The binder covers a patch of the target made from three neighboring pieces: a helix face with M7, C10 and C11, the loop from I14 to T20, and the strand from K21 to I24. F25, D28, E30, W31 and F38 line one side. The patch is greasy in the middle, with sulfur-containing and aromatic side chains, and charged around the edges, with K21 and R18 supplying positive charge and D28 and E30 negative.

The target is an FBD domain-containing protein from Brassicaceae. The structures and the effects on binding described here all came from computer prediction; they are reasonable estimates, and nothing was measured.

Target sequence: MLLTDEMIQCCSTIKFSRLTKCKIFPSDSEWMDSLVPFLQNTPNLNFLIVDYTFTGRPPIASSSWSESNYDPKCLSTSLEKFELIGYGGRDEEQELVDYILTKSICLETAKISLRSTFLELEDKDTRLEELKAIPRASITSQLLLKT

The starting binder is a 64-residue helical miniprotein. Its helix 1 ran along the strand and the F38 side of the patch, while helix 2 covered the loop.

Starting binder sequence: PSKAARRLMALVRSMVSVLLEPGESREQVEEVMDFIRRALRVVRDPEARRYLEENLRRLEEAVQ

The predicted pose of the binder on its target:
């Protein structure tokens, strides 16, 4: 619920009911606050891509976005594909993946493409095990880790 | 530009970036064009207005 006044005014009168695919490019440390409101306004979203390729390393992940009392409808009804590009092992990325996997009942595929700097981390195997251990709302979904 | 204007431009980028790819639905494109037209009625930041206008033109060309 942290859309700007201008965006809130525009979004409060339009849902993107026909939008089925979206590719988000995180650009600042507070972008996650806009994610849940956006998903709430895209009830038929089928494919969500979050591309961290050009996002700098934030100092600390911050997540007020998990305070919503109500999950977006698309997570329970329509989201089938999720892709995260440029996974760097950052806490924010882990929280995003956790949110999507634990809420997306219809998910068929989650693809996580690893950033090259991630492969150099001393704790990379721990981070990968954390990803694999996330409970999935869709028990038939595939989690694909790509280098 | 203000934080609000930057977030609006990012939102538009997120939607338009996939809509200009081959195989996009005309209905999705028209829905996003309507949003941009509404945003242009309220947004005052010159950079954001230019960005919205440019993307509206690109979407209009894509549906012709």
């Amino acid at each position: 619920m942290l859309l700007t006044d201008e965006m809130i005014q525009c979004c409060s009168t339009i849902k993107f009911s026909r939008l089925t695919k979206c590719k988000i490019f995180p650009s600042d440390s507070e972008w996650m606050d806009s994610l849940v409101p956006f998903l709430q306004n895209t009830p038929n979203l089928n494919f969500l891509i979050v591309d961290y390729t050009f996002t700098g390393r934030p100092p600390i992940a911050s997540s007020s976005w998990s305070e919503s009392n109500y999950d977006p409808k698309c997570l329970s009804t329509s989201l089938e594909k999720f892709e995260l590009i440029g996974y760097g092992g950052r806490d924010e990325e882990q929280e995003l993946v956790d949110y999507i996997l634990t809420k997306s009942i219809c998910l068929e595929t989650a693809k996580i493409s690893l950033r090259s700097t991630f492969l150099e981390l001393e704790d990379k195997d721990t981070r990968l095990e954390e990803l694999k251990a996330i409970p999935r709302a869709s028990i038939t979904s595939q989690l694909l880790l790509k280098t | 530009p203000s934080k609000a204007a930057r977030r609006l431009m990012a939102l538009v980028r997120s939607m338009v970036s996939v809509l200009l790819e081959p195989g996009e639905s005309r209905e999705q494109v028209e829905e996003v064009m309507d949003f941009i037209r509404r945003a242009l009625r309220v947004v005052r930041d010159p950079e954001a207005r230019r960005y919205l206008e440019e993307n509206l033109r690109r979407l209009e060309e894509a549906v012709q």

### Design 1: L11Y/R13F/S14M

Three neighboring positions on the binder's helix 1 changed together. In the template, L11 packed against the target's F38, R13 lay against F25, and S14 touched I24 while its backbone hydrogen-bonded with the backbone of K23. For this binder, the triple mutation was predicted to hinder binding severely, so the template stayed as it was. The model did not settle on a placement, so there were no new contacts to read. All three replacements were bulky, and crowding is a possible reason, but the design could not show which one mattered.

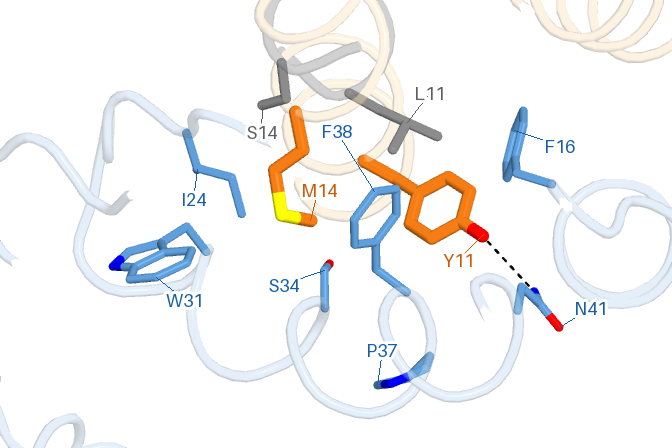
Close-up of L11Y and S14M with target residues F16, I24, W31, S34, P37, F38 and N41; the old side chains are gray, the new ones orange and the target's residues blue. Only one of the repeated predictions is pictured each time, with dashes for its possible hydrogen bonds; the text follows the consensus of the predictions, so the two can differ.

### Design 2: R13L

Here R13 changed alone. Its long side chain lay against the target's F25, near the acidic residues D28 and E30. With R13L in place, the target was predicted to be engaged less well than by the template, which was kept. L13 still touched F25, so that contact does not explain the drop. The likelier loss was arginine's positive charge, which suits an acidic neighborhood.

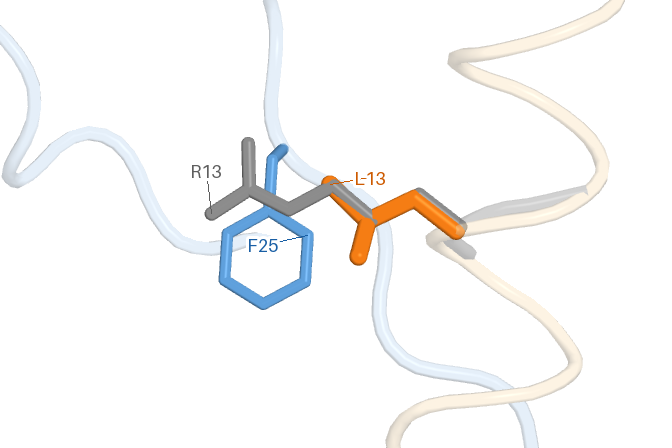
Close-up of R13L beside target residue F25.

### Design 3: F35L

F35, on the binder's helix 2, sat against C11, I14 and F16 of the target, joining the helix face to the loop. The mutation kept the residue greasy but removed its aromatic ring. The edited binder was predicted to bind the target much less strongly, and the template did not change. No reliable placement emerged. Leucine is smaller and probably filled this greasy site less completely.

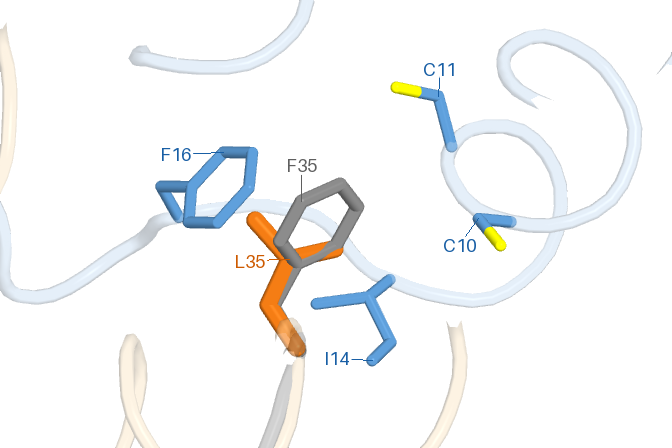
Close-up of F35L, laid onto the earlier design's pose, with target residues C10, C11, I14 and F16.

### Design 4: L8Q

L8 lay on helix 1 of the binder and packed against the target's M7. Glutamine is similar in length but carries a polar amide. For this binder, L8Q was predicted to hinder binding strongly, and the template was retained. The model gave no dependable pose for Q8. A reasonable inference is that a polar group was poorly suited to a spot beside a greasy methionine.

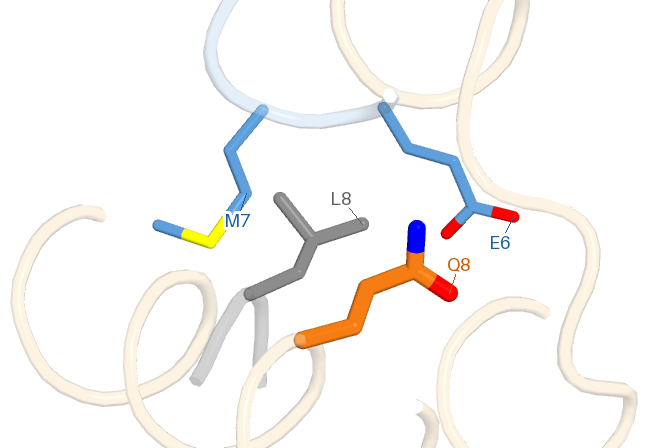
Close-up of L8Q, laid onto the earlier design's pose, with target residues E6 and M7.

### Design 5: E31F

E31, on helix 2, was among the busiest residues in the template. It packed against the target's F16 and R18, and its side chain hydrogen-bonded to S17 and to the backbone of S17, R18 and L19. Phenylalanine offered a large ring but no charge. With E31F in place, the target was predicted to be engaged far less well than by the template, which remained in use. The new pose was too uncertain to interpret. Phenylalanine's side chain cannot make those hydrogen bonds, which is probably the main cost.

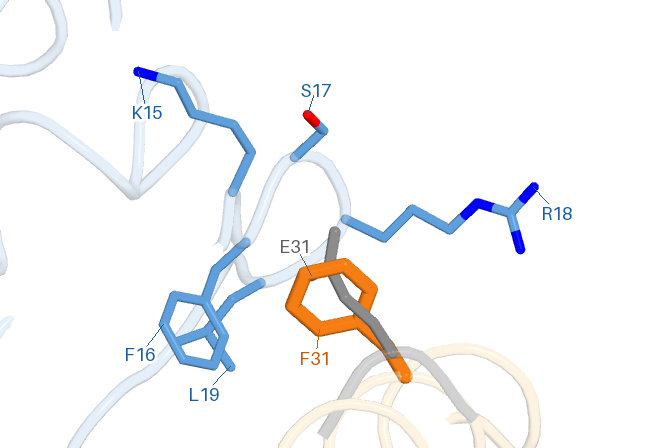
Close-up of E31F with target residues K15, F16, S17, R18 and L19.

### Design 6: R13M

Position 13 changed again, this time from arginine, still resting on the target's F25, to methionine, which is long and flexible but uncharged. The edited binder was predicted to bind less strongly, so R13 stayed. M13 also kept its contact with F25. As with leucine, the missing positive charge is the simplest explanation, though the contacts do not prove it.

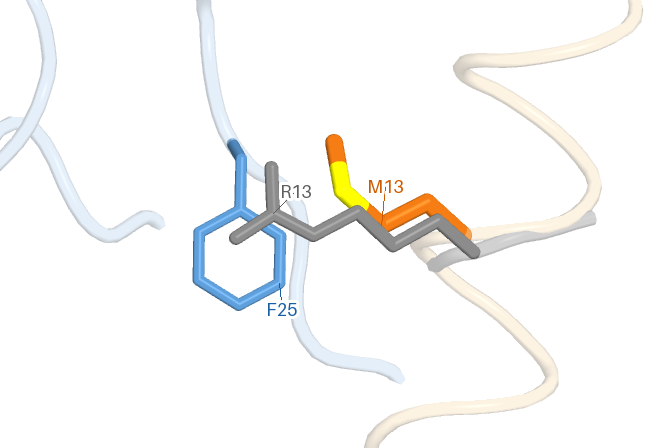
Close-up of R13M beside target residue F25.

### Design 7: L11M/S17P/E24R

This design combined three mutations. L11 packed against the target's F38, S17 touched F25 from farther along helix 1, and E24, in the loop between the binder's helices, had no steady contact. For this binder, the combination was predicted to help binding by a large margin, and it became the new template. M11 now reached S12 and F16 as well as F38, while P17 and R24 had no lasting contact. Elsewhere, M15 gained F38 and V32 gained F16, but K3 lost its salt bridge with E30. Methionine's longer, flexible side chain may explain the wider reach at position 11, but the gain belonged to the three mutations together.

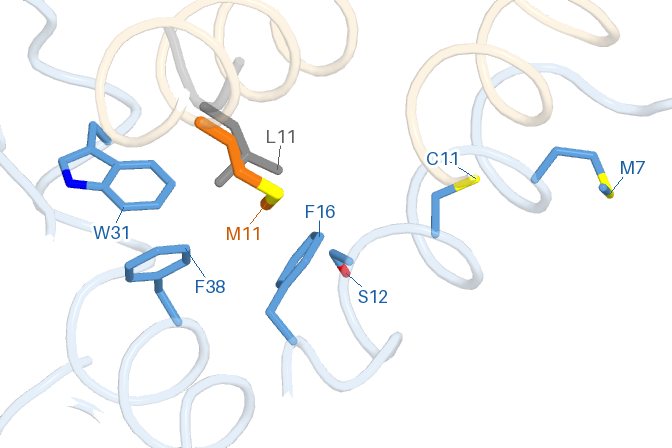
Close-up of L11M with target residues M7, C11, S12, F16, W31 and F38.

### Design 8: E21R/E27R/V43D

In the new template, E21 formed a salt bridge with the target's K21, E27 packed against R18, and V43 only grazed I8. The first two mutations reversed a negative charge; the third introduced one. With all three in place, the target was predicted to be engaged much less well than by the template, which was left unchanged. The model found no convincing pose. Placing arginines near K21 and R18 would be expected to cause repulsion, but the separate effects were not resolved.

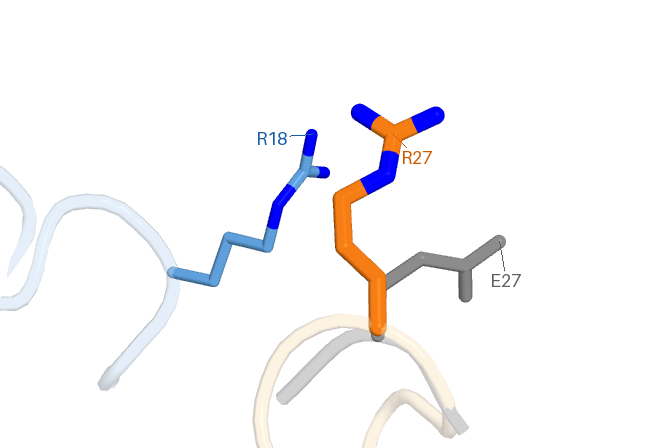
Close-up of E27R, laid onto the earlier design's pose, with target residue R18.

### Design 9: S14A

S14 sat where helix 1 ran close to the target's strand. Its backbone hydrogen-bonded with the backbone of K23, and its side chain packed against I24. Alanine removed only a hydroxyl group. The edited binder was predicted to bind the target more strongly, and A14 entered the template. Both original contacts survived, while L8 now touched M7 and C11. A small side chain without a polar group probably suited this close, greasy contact slightly better than serine did.

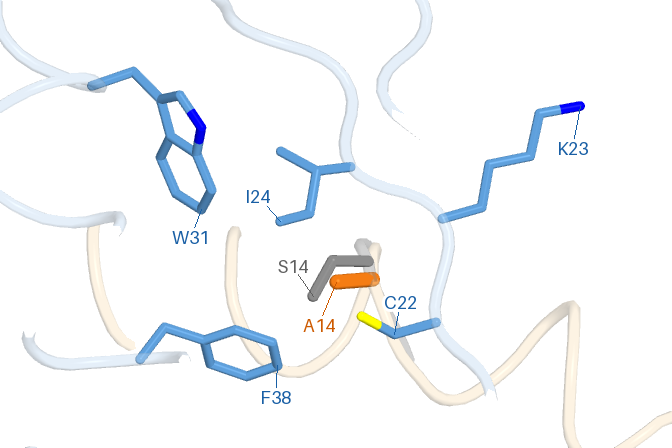
Close-up of S14A with target residues C22, K23, I24, W31 and F38.

### Design 10: R13L/A14S/V32L

This design returned serine to position 14, put leucine at position 13, and enlarged V32, which packed against the target's F16 from helix 2. R13 was on F25, and A14 held its backbone hydrogen bond with K23 and its contact with I24. For this binder, the three mutations were predicted to hinder binding greatly, so the template stood. No trustworthy pose was available. R13L had already looked unfavorable alone, but the share due to each mutation here remained unknown.

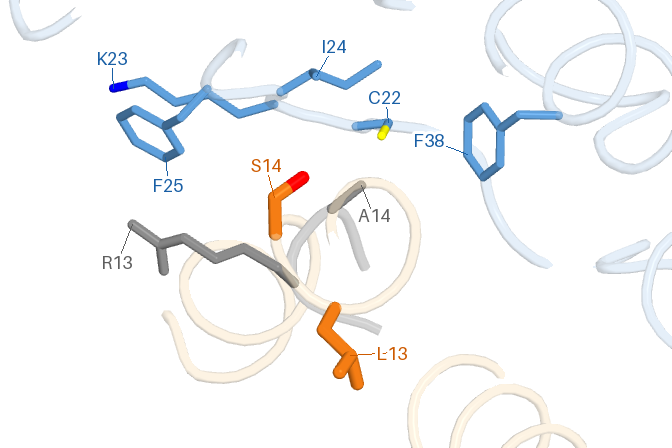
Close-up of A14S and R13L with target residues C22, K23, I24, F25 and F38.

### Design 11: A62K

A62 lay on the binder's helix 3, with no steady contact with the target. Lysine added length and a positive charge there. The edited binder was predicted to bind more strongly, and K62 joined the template. K62 itself still touched nothing on the target. Elsewhere, R13 gained a salt bridge with D28, while R24 came near the like-charged K21. The contacts do not show how a change at position 62 produced the improvement.

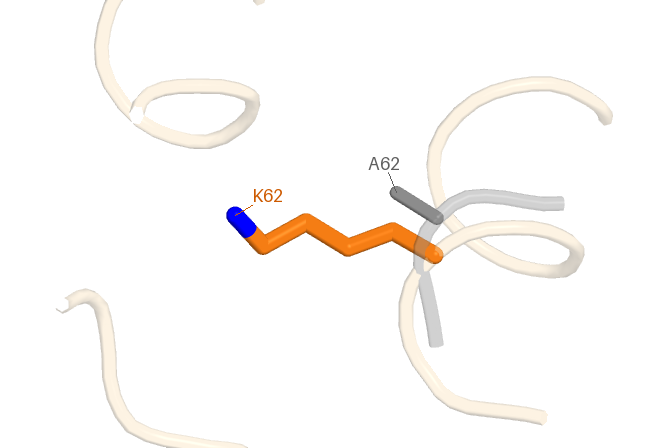
Close-up of A62K, with no target residue close enough to be drawn.

### Design 12: R38F

R38, near the end of helix 2, made only light contact with the target's C10 and I14. Phenylalanine replaced its long, charged side chain with a rigid ring. With R38F in place, the target was predicted to be engaged far less well than by the template, which was kept. The new side chain could not be placed with confidence. Such slight contacts do not account for so large a drop; the loss of positive charge is one possibility.

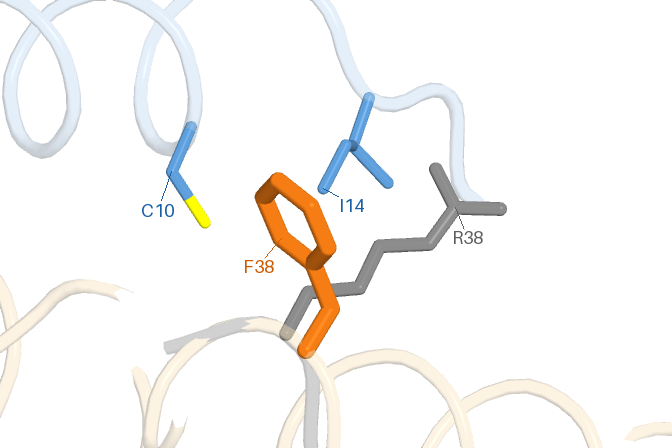
Close-up of R38F, laid onto the earlier design's pose, with target residues C10 and I14.

### Design 13: R13A/V18R/R38S

R13 packed against the target's F25 and D28 and formed a salt bridge with D28. V18 lay against K21 and C22, and R38 lightly touched C10 and I14. For this binder, the combined mutations were predicted to hinder binding severely, and the template was unchanged. The pose was unreliable. A13 could not form the salt bridge, and R18 on the binder would bring positive charge toward K21, but the design did not separate these effects from that of R38S.

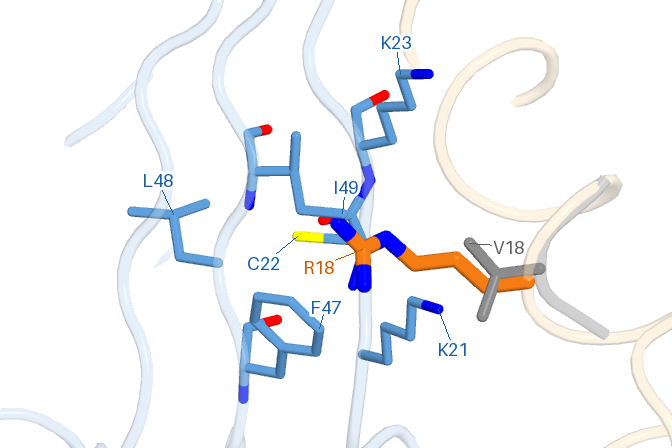
Close-up of V18R, laid onto the earlier design's pose, with target residues K21, C22, K23, F47, L48 and I49.

### Design 14: R38S

This design tested R38S alone, replacing the arginine that brushed C10 and I14 with a short, polar residue. The edited binder was predicted to bind the target much less strongly, so R38 remained. Again, no firm pose emerged. Serine and phenylalanine differ greatly in size, but both lack arginine's positive charge, which may be what position 38 needs. The light contacts alone do not settle the matter.

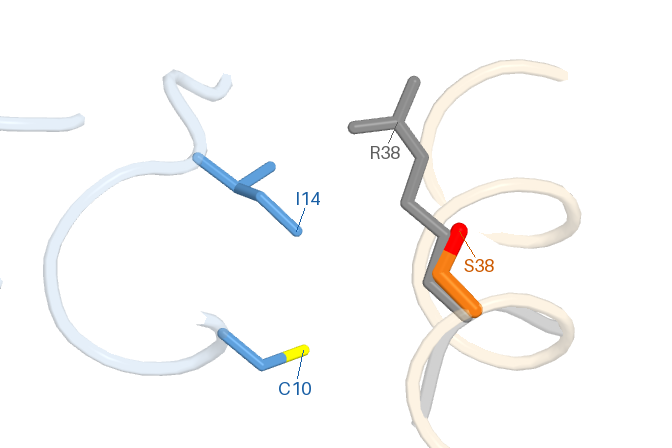
Close-up of R38S, laid onto the earlier design's pose, with target residues C10 and I14.

### Design 15: M15F

M15, on helix 1, packed against F16, L19 and F38 of the target. Phenylalanine was also greasy, but bulkier and more rigid. With M15F in place, the target was predicted to be engaged far less well than by the template, which held its place. F15 kept F16 and L19 and gained C22 and T42, but lost F38. Farther away, A10 lost W31 and R13 lost its salt bridge with D28. The rigid ring probably fitted less well than flexible methionine, disturbing contacts around it.

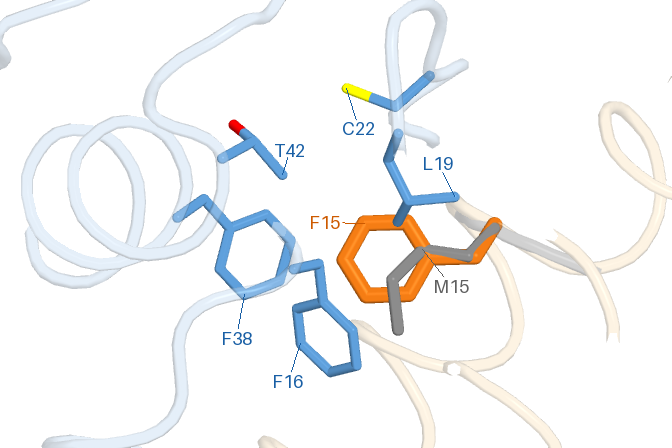
Close-up of M15F with target residues F16, L19, C22, F38 and T42.

### Design 16: M11L

This design restored the original leucine at position 11, where M11 was packing against the target's C11, F16 and F38. For this binder, M11L was predicted to hinder binding strongly, and M11 stayed. L11 kept only F38. Nearby, L8 lost C10 and R7 lost C11. The shorter leucine probably could not span the same greasy surface, which supports a real role for methionine in this template.

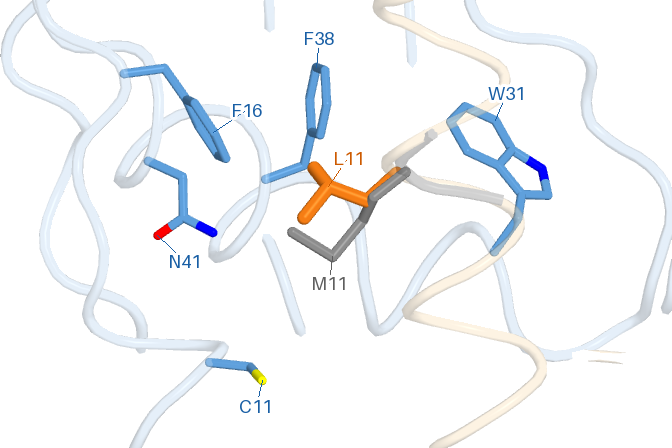
Close-up of M11L with target residues C11, F16, W31, F38 and N41.

### The final binder

The best design overall was the template after A62K. It differed from the start by L11M, S14A, S17P, E24R and A62K, and was predicted to bind far more strongly.

Final binder sequence: PSKAARRLMAMVRAMVPVLLEPGRSREQVEEVMDFIRRALRVVRDPEARRYLEENLRRLEEKVQ

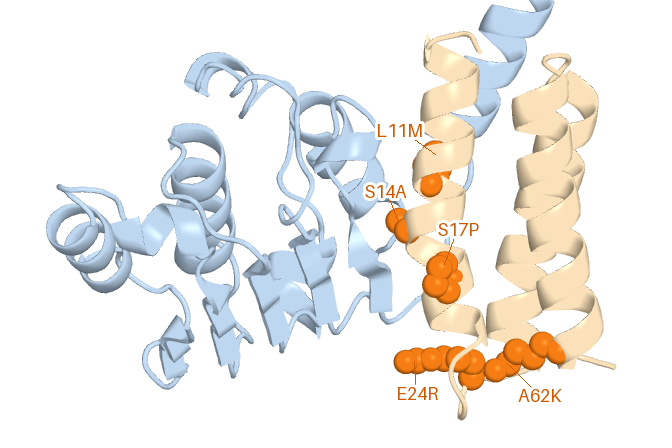
The whole final complex, with the target in pale blue, the binder in pale orange and the side chains that differ from the start as orange spheres.

### What this target wants from a binder

The predictions favor a greasy core with well-placed charges around it. On helix 1, position 8 favored leucine over polar glutamine beside M7, C10 and C11. Positions 11 and 15 favored methionine, whose flexible side chain reached F16 and F38; leucine at 11 and phenylalanine at 15 both fared much worse in the final background. Position 14 favored small alanine, close to the strand. On helix 2, position 35 favored phenylalanine against C10, I14 and F16.

Among the charged positions, 13 favored arginine, near F25 and D28, over leucine or methionine. Position 31 favored glutamate, which hydrogen-bonded to the loop at S17 and R18. Position 38 favored arginine over phenylalanine or serine, for reasons the contacts left unclear. Acidic residues at 21 and 27 made sense opposite K21 and R18, though their reversal was tested only alongside V43D.

The predictions advise against polar groups in the greasy core, added positive charge facing K21 and R18, and bulky or rigid replacements where helix 1 lies close to the target. S17P and E24R deserve more caution, since they were never tested apart from L11M, and the benefit of A62K remained unexplained.